# Designing a nanobody against a Pseudomonas reductase

A helix-borne glutamate sits among largely hydrophobic neighbours on the target, 5-amino-6-(5-phosphoribosylamino)uracil reductase from Pseudomonas.

Target sequence, possibly a single domain: MNKPYVIIHTLTSLDGRIHNIDLPQFDSAALQYEQLALHADQQVFNIQCYLNGRVTTDDNNTFYHEPDVNESVDPVLEGDFVAHAKVSMHYASIDPSGRLGWQENFVDYGTRRAHMVSVLTEGAGNAYKDLLRSLGISYVIAGQDSLDNTLVLQKLATLFGMERVMIGGGGVLN

Starting nanobody: DVQLQASGGGSVQAGGSLRLSCVASQNLLLFSVIGWYRQVPGSQRERVALIKNDRLNYAGSVEGRFTISRDNAKNSIYLQMNNLKPEDSAVYYCRANSFFSYWGQGTQVTVSS

Predicted complex (target, then binder):
């Protein structure tokens, strides 16, 4: 059961259109918080995973690209897939049906490189899982028709050794 | 604090060119994605051009006409806009993102027929 300590990144604005431009106190606090969470030499929180939903991931990483799947591939091995278990940081995306168009297996935050973990349900197709394997992107399967939030955190802890997970804004684990 | 100062907007005839600049108050390497959006009154902001690592991403409507670039030594992001069309008229905003999005105040581009 529950292994990682969850840190919730809760400074979500009521309206993304404002984007906190009109709140100088928020901008200063946000940058300071970010440096404490992500700065490699001065990190206070020791975050092993930054976890976000599909829309946030599309906005910032995959840019609404269609995934380059090949529907003719053979069935992949059942179960979870672990590619980069021994890295210092991961980026996990909630993507139950497998829609994100990844083109690489990492994202950089300053001097830190986060390697991808895709959080799927059984609804994700075989061709999508094959794409993730070919890119070296780990995935966990956590639920049938809908996401099992407890199972997500258990698998992140047991498969990747994660102790601290920061959850981004925008209703990632609703 | 993160501040982004956008400039270079103006009025031009269709077919003309403009170059937008955005100067950040922080090292651009702190951000996982940087780039430009635009907004027409009454509409949502839309992506124009972004840089993530060495990858460039353009909206289909501007591909081949606009070029995004960066100068890390000057903490600056640029948008070269060629063969401008009236439908490119908008307020252009620069953006830098990591955990949070930081936006510039915008610069108006107006393209007349």
């Amino acid at each position: 059961m529950n292994k990682p300590y969850v840190i919730i990144h809760t400074l979500t604005s009521l309206d993304g259109r404002i984007h906190n431009i009109d709140l100088p106190q928020f901008d200063s606090a946000a940058l300071q918080y970010e440096q404490l969470a992500l700065h490699a030499d001065q990190q206070v929180f020791n975050i092993q995973c930054y976890l976000n939903g599909r829309v946030t991931t599309d906005d910032n990483n995959t840019f609404y690209h269609e995934p380059d799947v090949n529907e003719s591939v053979d069935p992949v091995l059942e179960g979870d897939f672990v590619a980069h278990a021994k890295v210092s940081m991961h980026y996990a995306s909630i993507d139950p049906s497998g829609r994100l168009g990844w083109q690489e297996n990492f994202v950089d935050y300053g001097t830190r490189r986060a390697h991808m973990v895709s959080v799927l349900t059984e609804g994700a197709g075989n061709a999508y899982k094959d794409l993730l394997r070919s890119l070296g992107i780990s995935y966990v399967i956590a639920g049938q028709d809908s996401l099992d939030n407890t199972l997500v955190l258990q698998k992140l802890a047991t498969l990747f050794g994660m102790e601290r997970v920061m959850i981004g804004g925008g209703g990632v684990l609703n | 604090d993160v501040q982004l100062q956008a400039s270079g907007g103006g009025s031009v005839q269709a077919g003309g060119s403009l170059r937008l600049s955005c100067v950040a108050s922080q090292n651009l390497l702190l951000f996982s994605v940087i780039g430009w959006y635009r907004q027409v009154p009454g509409s949502q902001r839309e992506r124009v051009a972004l840089i993530k690592n060495d990858r460039l991403n353009y909206a289909g409507s501007v591909e081949g006409r606009f070029t995004i670039s960066r100068d890390n030594a000057k903490n600056s992001i640029y948008l070269q806009m060629n063969n401008l069309k009236p439908e490119d008229s908008a307020v252009y905003y620069c953006r830098a993102n990591s955990f949070f999005s930081y936006w510039g105040q915008g610069t108006q581009v107006t393209v007349s027929s």

Numbering is sequential along each chain, not by antibody convention. The glutamate is target Glu34, which the nanobody meets with its CDR3 loop, while CDR2 lies against target Phe63 and Glu104. All structures and outcomes here are computer predictions rather than laboratory measurements. Each trial mutates the baseline, the best nanobody so far.

1. Asn57Tyr/Ser98His/Phe99Gly underperforms badly in silico. In the baseline, binder Ser98 hydrogen-bonds to target Glu34, and Phe99 nestles among target Ala37, Leu38, Tyr50 and Met166. Glycine removes that side chain entirely, a plausible cause, though the variant cannot be placed reliably.

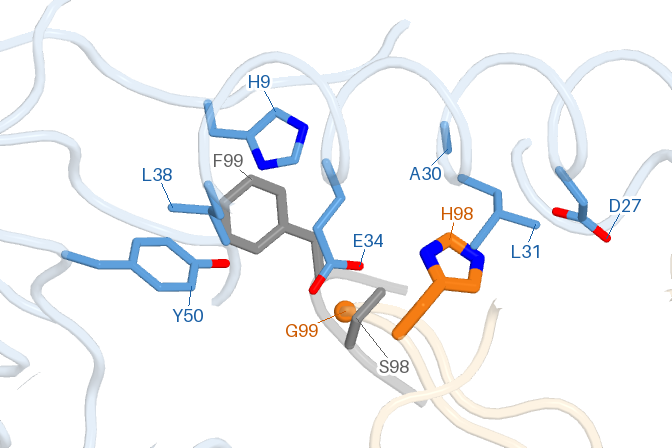
Phe99Gly and Ser98His near target Glu34, Leu38 and Tyr50, with old side chains gray, new ones orange and target residues blue. The close-ups each come from a single predicted structure, whose polar contacts are dashed; the text follows the consensus of the predictions, so the two can differ.

2. Asn53Asp/Ser98Asn/Phe100Leu roughly ties the baseline and is not kept. The nanobody shifts, and its positions 53 and 98 lose hydrogen bonds to target Glu104 and Glu34, respectively. Leu100 still touches target Leu11 and Ala30, trading His9 for Phe26, so leucine seems a tolerable hydrophobic substitute.

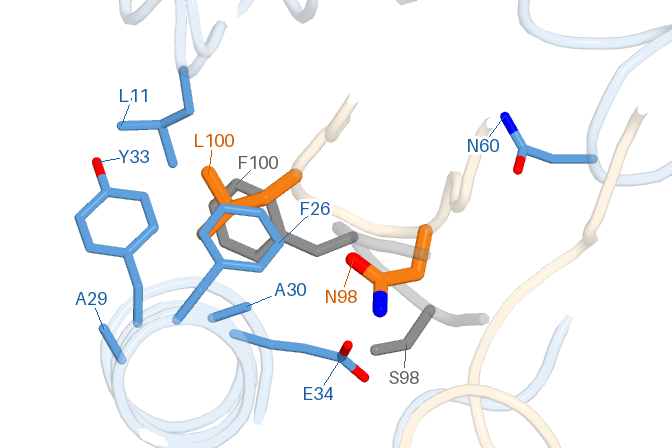
Phe100Leu and Ser98Asn with target Leu11, Phe26, Ala30 and Glu34.

3. Asn53Phe/Asn57Val/Phe100Ile/Ser101Tyr underperforms in silico. Phenylalanine cannot reproduce binder Asn53's hydrogen bond to target Glu104, and isoleucine changes the shape presented to target Leu11 and Ala30. With no dependable model of the complex, the cause stays open.

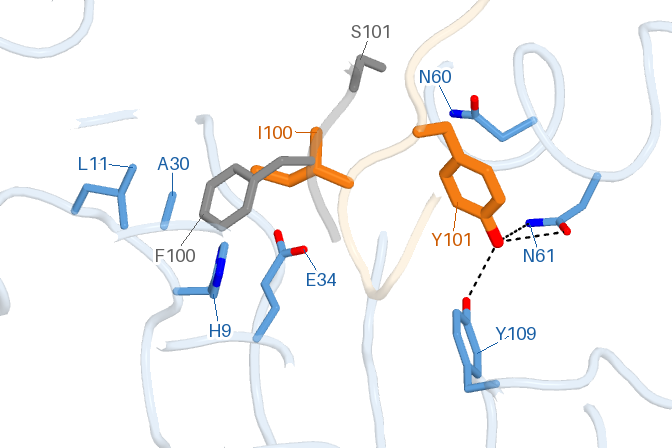
Phe100Ile and Ser101Tyr with target His9, Leu11 and Ala30.

4. Leu50Ile/Arg55His/Phe99Met outperforms the baseline in silico and replaces it. Flexible, nonpolar Met99 keeps the backbone hydrogen bond to target Glu34, stays against Leu38, Tyr50 and Met166, and reaches Tyr33. Binder Ile50 retains target Phe63, while His55 meets target Glu104 through a hydrogen bond instead of a salt bridge. The gain belongs to the set.

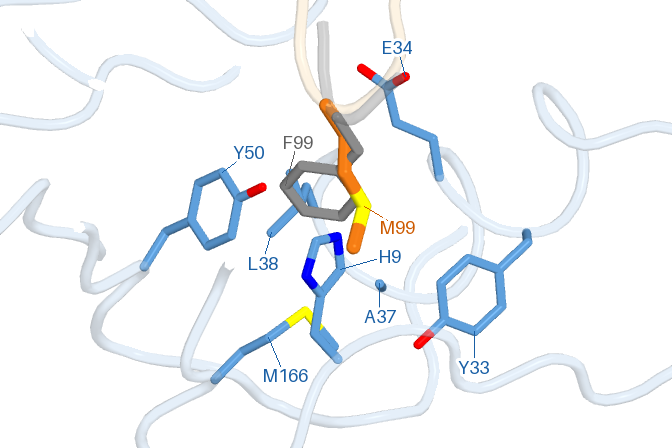
Phe99Met amid target Tyr33, Glu34, Leu38, Tyr50 and Met166.

5. With Ser32His/Asn97Leu/Met99Asn, the design underperforms by a wide margin. Binder Ser32 normally bonds to the backbone of target Asp108, and Asn97 touches target Asn60. The variant's placement is uncertain, but polar asparagine probably suits the hydrophobic surroundings of Met99 poorly.

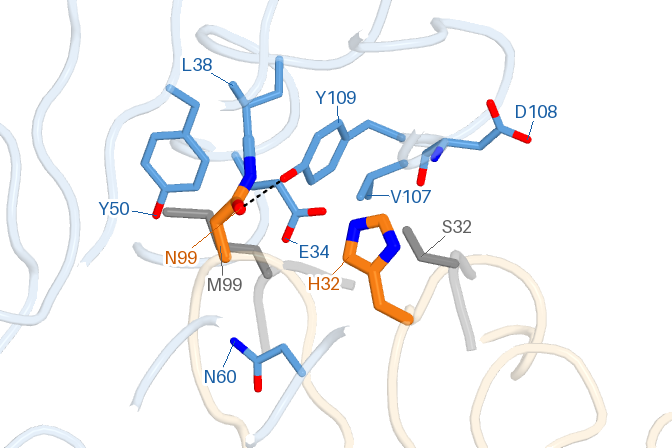
Met99Asn and Ser32His with target Leu38, Tyr50 and Asp108.

6. Leu29Asp/Leu30Val/Asn53Asp/Tyr102Trp heavily underperforms in silico. The original leucines only graze the target, whereas binder Tyr102 hydrogen-bonds to the backbone of target Leu31. Tryptophan may lose that bond, and Asp53 may repel target Glu104, but no trustworthy structure confirms either idea.

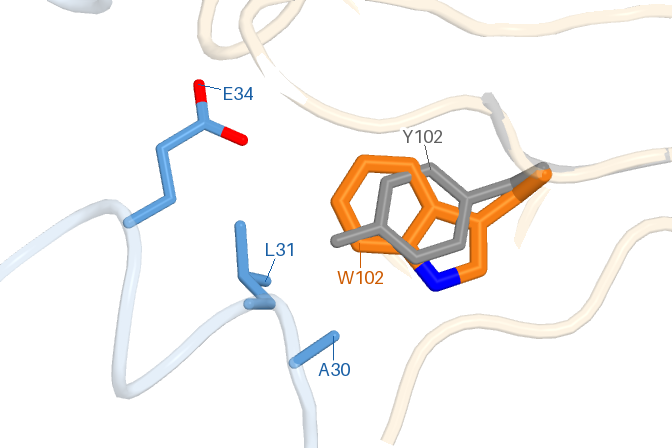
Tyr102Trp laid onto the baseline pose beside target Ala30, Leu31 and Glu34.

7. Lys52Gln/Asn53Asp/Ser98Tyr/Tyr102Arg underperforms severely. It removes binder Lys52's salt bridge to target Glu104, adds a negative charge next door, and puts a large ring where Ser98 bonds to target Glu34. Repulsion and crowding are both plausible, although the new contacts are unresolved.

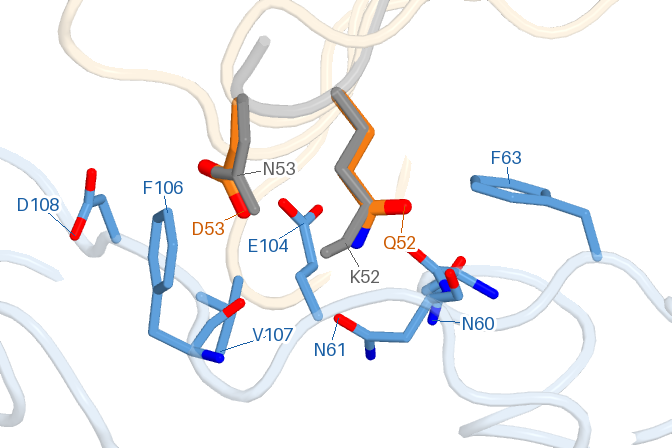
Lys52Gln and Asn53Asp overlaid on the baseline pose near target Phe63, Glu104 and Phe106.

8. For Leu30Ile/Ile50Trp/Asn57Arg/Ser98Thr, the result is marked underperformance in silico. Binder Ile50 rests on target Phe63 and Asn57 hydrogen-bonds to target His65, so much larger replacements may not fit. No convincing arrangement emerges to separate these mutations from the subtler ones.

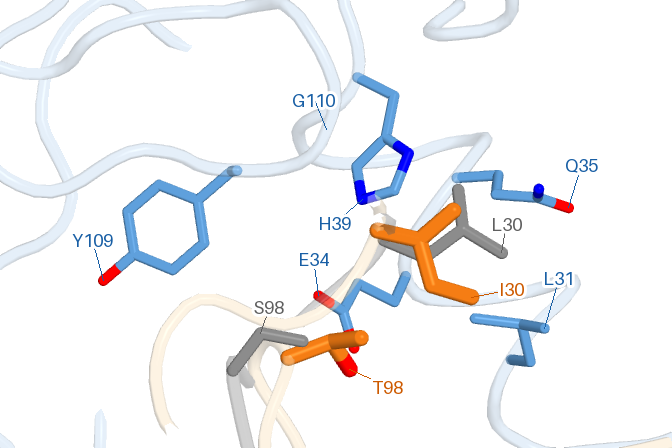
Leu30Ile and Ser98Thr placed on the baseline pose by target Leu31, Glu34 and Tyr109.

9. Ser32Pro/Ile50Thr/Asn53Leu/Tyr102Gly greatly underperforms the baseline. Binder Ser32, Asn53 and Tyr102 each hydrogen-bond to the target backbone, at Asp108, Phe106 and Leu31, respectively. Their replacements lack polar side chains, which may be why the variant finds no clear position.

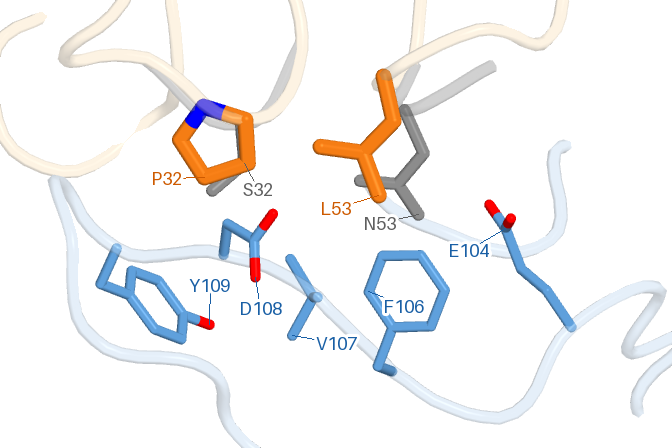
Asn53Leu and Ser32Pro superimposed on the baseline pose with target Glu104, Phe106 and Asp108.

10. Ser32Lys/Ile34Met/Met99Asp underperforms in silico. In a shifted pose, binder Lys32 keeps the bond to target Asp108, and Met34 makes no lasting contact. Asp99 gains a hydrogen bond to target His39 but leaves Tyr33, Tyr50 and Met166 and sits near negatively charged Glu34. Lost packing and repulsion probably both contribute.

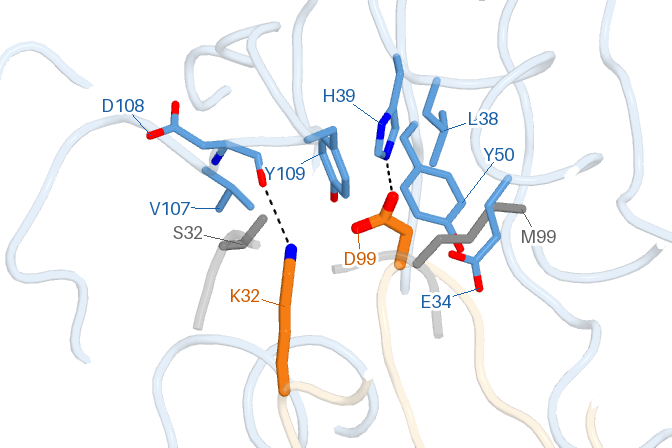
Met99Asp and Ser32Lys with target Glu34, His39 and Asp108.

11. Gln26Asn/Ser32Trp/Val33Met outperforms in silico and becomes the baseline. The nanobody repositions, its Trp32 joining Asn26 against target Leu31 and its Met33 reaching target Asp59. Binder Arg47 and Ile50 move from target Phe63 to Tyr64. Covering a leucine with a broad ring may help, but the contributions cannot be separated.

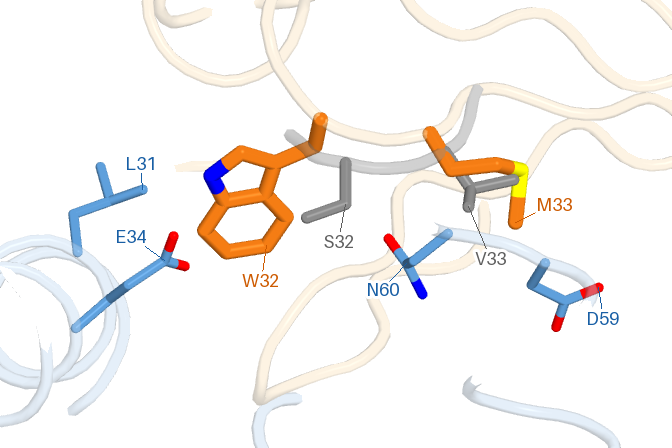
Ser32Trp and Val33Met near target Leu31 and Asp59, with the old binder laid onto the new pose.

12. Leu29Glu/Ser98Asn/Ser101Thr/Tyr102Met underperforms sharply. In the baseline, binder Ser98 bonds to target Glu34 and Tyr102 leans on target Asp27, while the other mutated positions hardly engage. The variant has no reliable geometry, and the old contacts alone do not explain so large a drop.

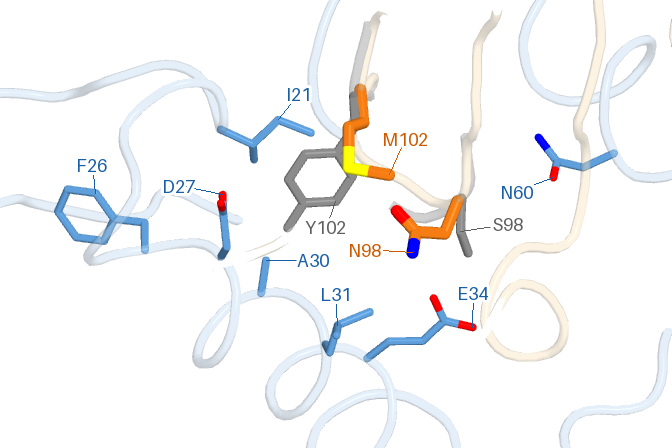
Ser98Asn and Tyr102Met laid onto the baseline pose near target Asp27 and Glu34.

13. Trp32Lys/His55Asp/Tyr102Ile strongly underperforms in silico. The original rings lie against target Leu31, Phe63 and Asp27, respectively. Putting charges against the nonpolar leucine and phenylalanine could be costly, though the new complex is too uncertain to tell.

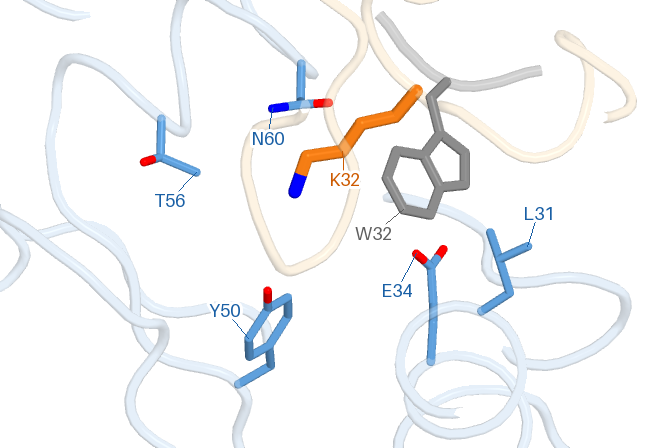
Trp32Lys overlaid on the baseline pose beside target Leu31 and Glu34.

14. With Ile50Leu/His55Arg/Met99Phe/Phe100Asp, the nanobody underperforms badly. The first three mutations restore starting residues, leaving Asp100 the likeliest cause: it replaces a ring against target Leu11, Ala30 and Tyr33 with a charge. The modelled placement is doubtful, however, and the reversions may also matter.

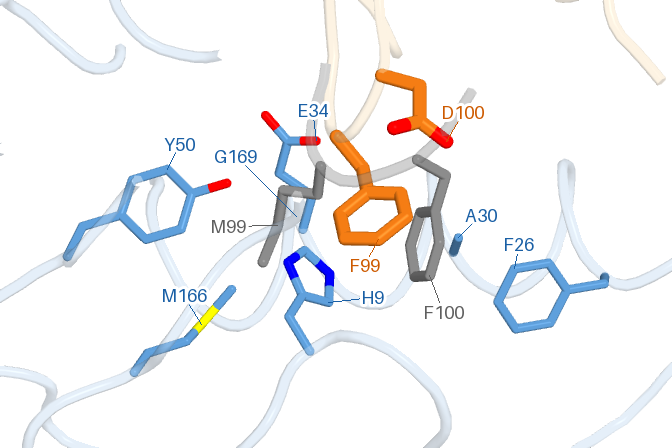
Met99Phe and Phe100Asp with target His9, Ala30, Glu34 and Tyr50.

15. Asn27Lys/Asn53Asp/Leu56Ile/Asn97Asp outperforms in silico and is carried forward. Of these residues, only Asp97 steadily touches the target, keeping the hydrogen bond to target Asn60 despite the like charge of nearby Asp59. Elsewhere, binder Asn26, Leu28 and Phe100 gain contacts with target Asp27, Phe26 and Thr10, respectively. The benefit may be indirect, since the mutated residues' own contacts do not explain it.

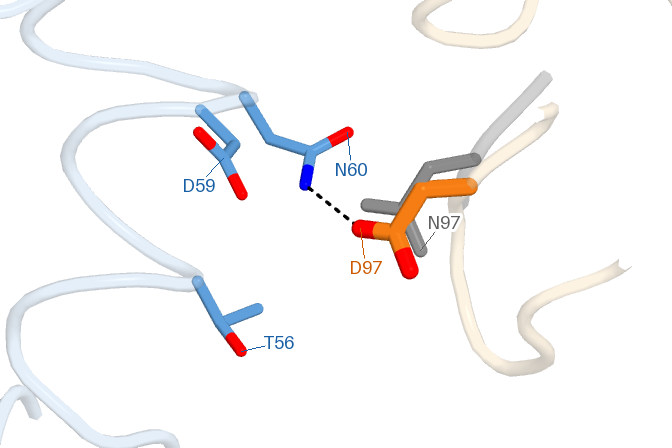
Asn97Asp beside target Thr56, Asp59 and Asn60.

16. Asn26Gln/Leu28Ile/Met33Val/Asp97Phe underperforms by a large margin in silico. Binder Gln26 and Phe97 still touch target Asp27 and Asn60, respectively, but the hydrogen bonds are gone. Ile28 loses target Phe26, while Val33 stays against target Asp59. Mere contact seems a poor substitute for the polar interactions.

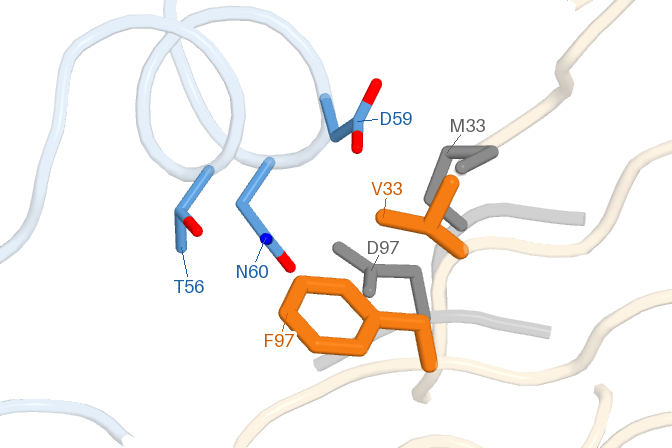
Asp97Phe and Met33Val beside target Thr56, Asp59 and Asn60.

The best design comes from trial 15 and also carries the mutations of trials 4 and 11. It far outperforms the start in silico, with a confidently predicted interface.

Final sequence: DVQLQASGGGSVQAGGSLRLSCVASNKLLLFWMIGWYRQVPGSQRERVAIIKDDHINYAGSVEGRFTISRDNAKNSIYLQMNNLKPEDSAVYYCRADSMFSYWGQGTQVTVSS

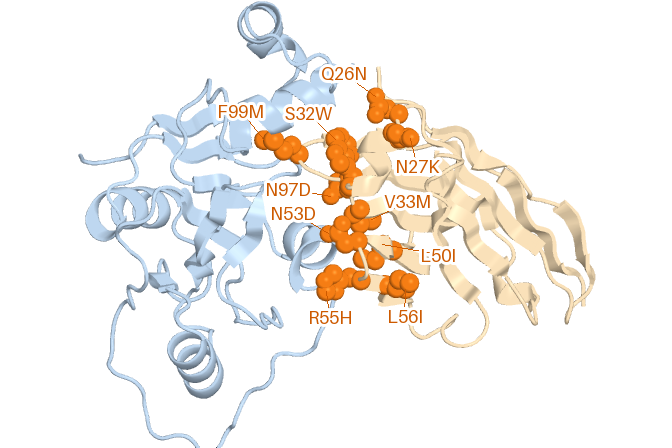
The final complex, with the target pale blue, the nanobody pale orange and side chains that differ from the start as orange spheres.

For this target, the predictions favor a hydrophobic CDR3 tip. Binder Met99 fits among target Tyr33, Ala37, Leu38, Tyr50 and Met166, and binder Phe100 covers target Leu11 and Ala30, where leucine may also serve. Small polar residues sit alongside, with Ser98 bonding to target Glu34 and Asp97 to target Asn60, while binder Arg95 pairs with target Asp59.

In CDR1, the favored design offers hydrogen-bonding Asn26 to target Asp27, and bulky Leu28 and Trp32 to target Leu31. In CDR2, Ile50, Lys52, His55 and Asn57 combine packing and hydrogen bonds along the target's stretch from Asp59 to Tyr64.

The predictions argue against glycine, asparagine or aspartate at binder position 99, aspartate at 100, and stripping hydrogen-bonding groups from the surrounding loops. Because every trial combines mutations, each of these single-position preferences remains an inference.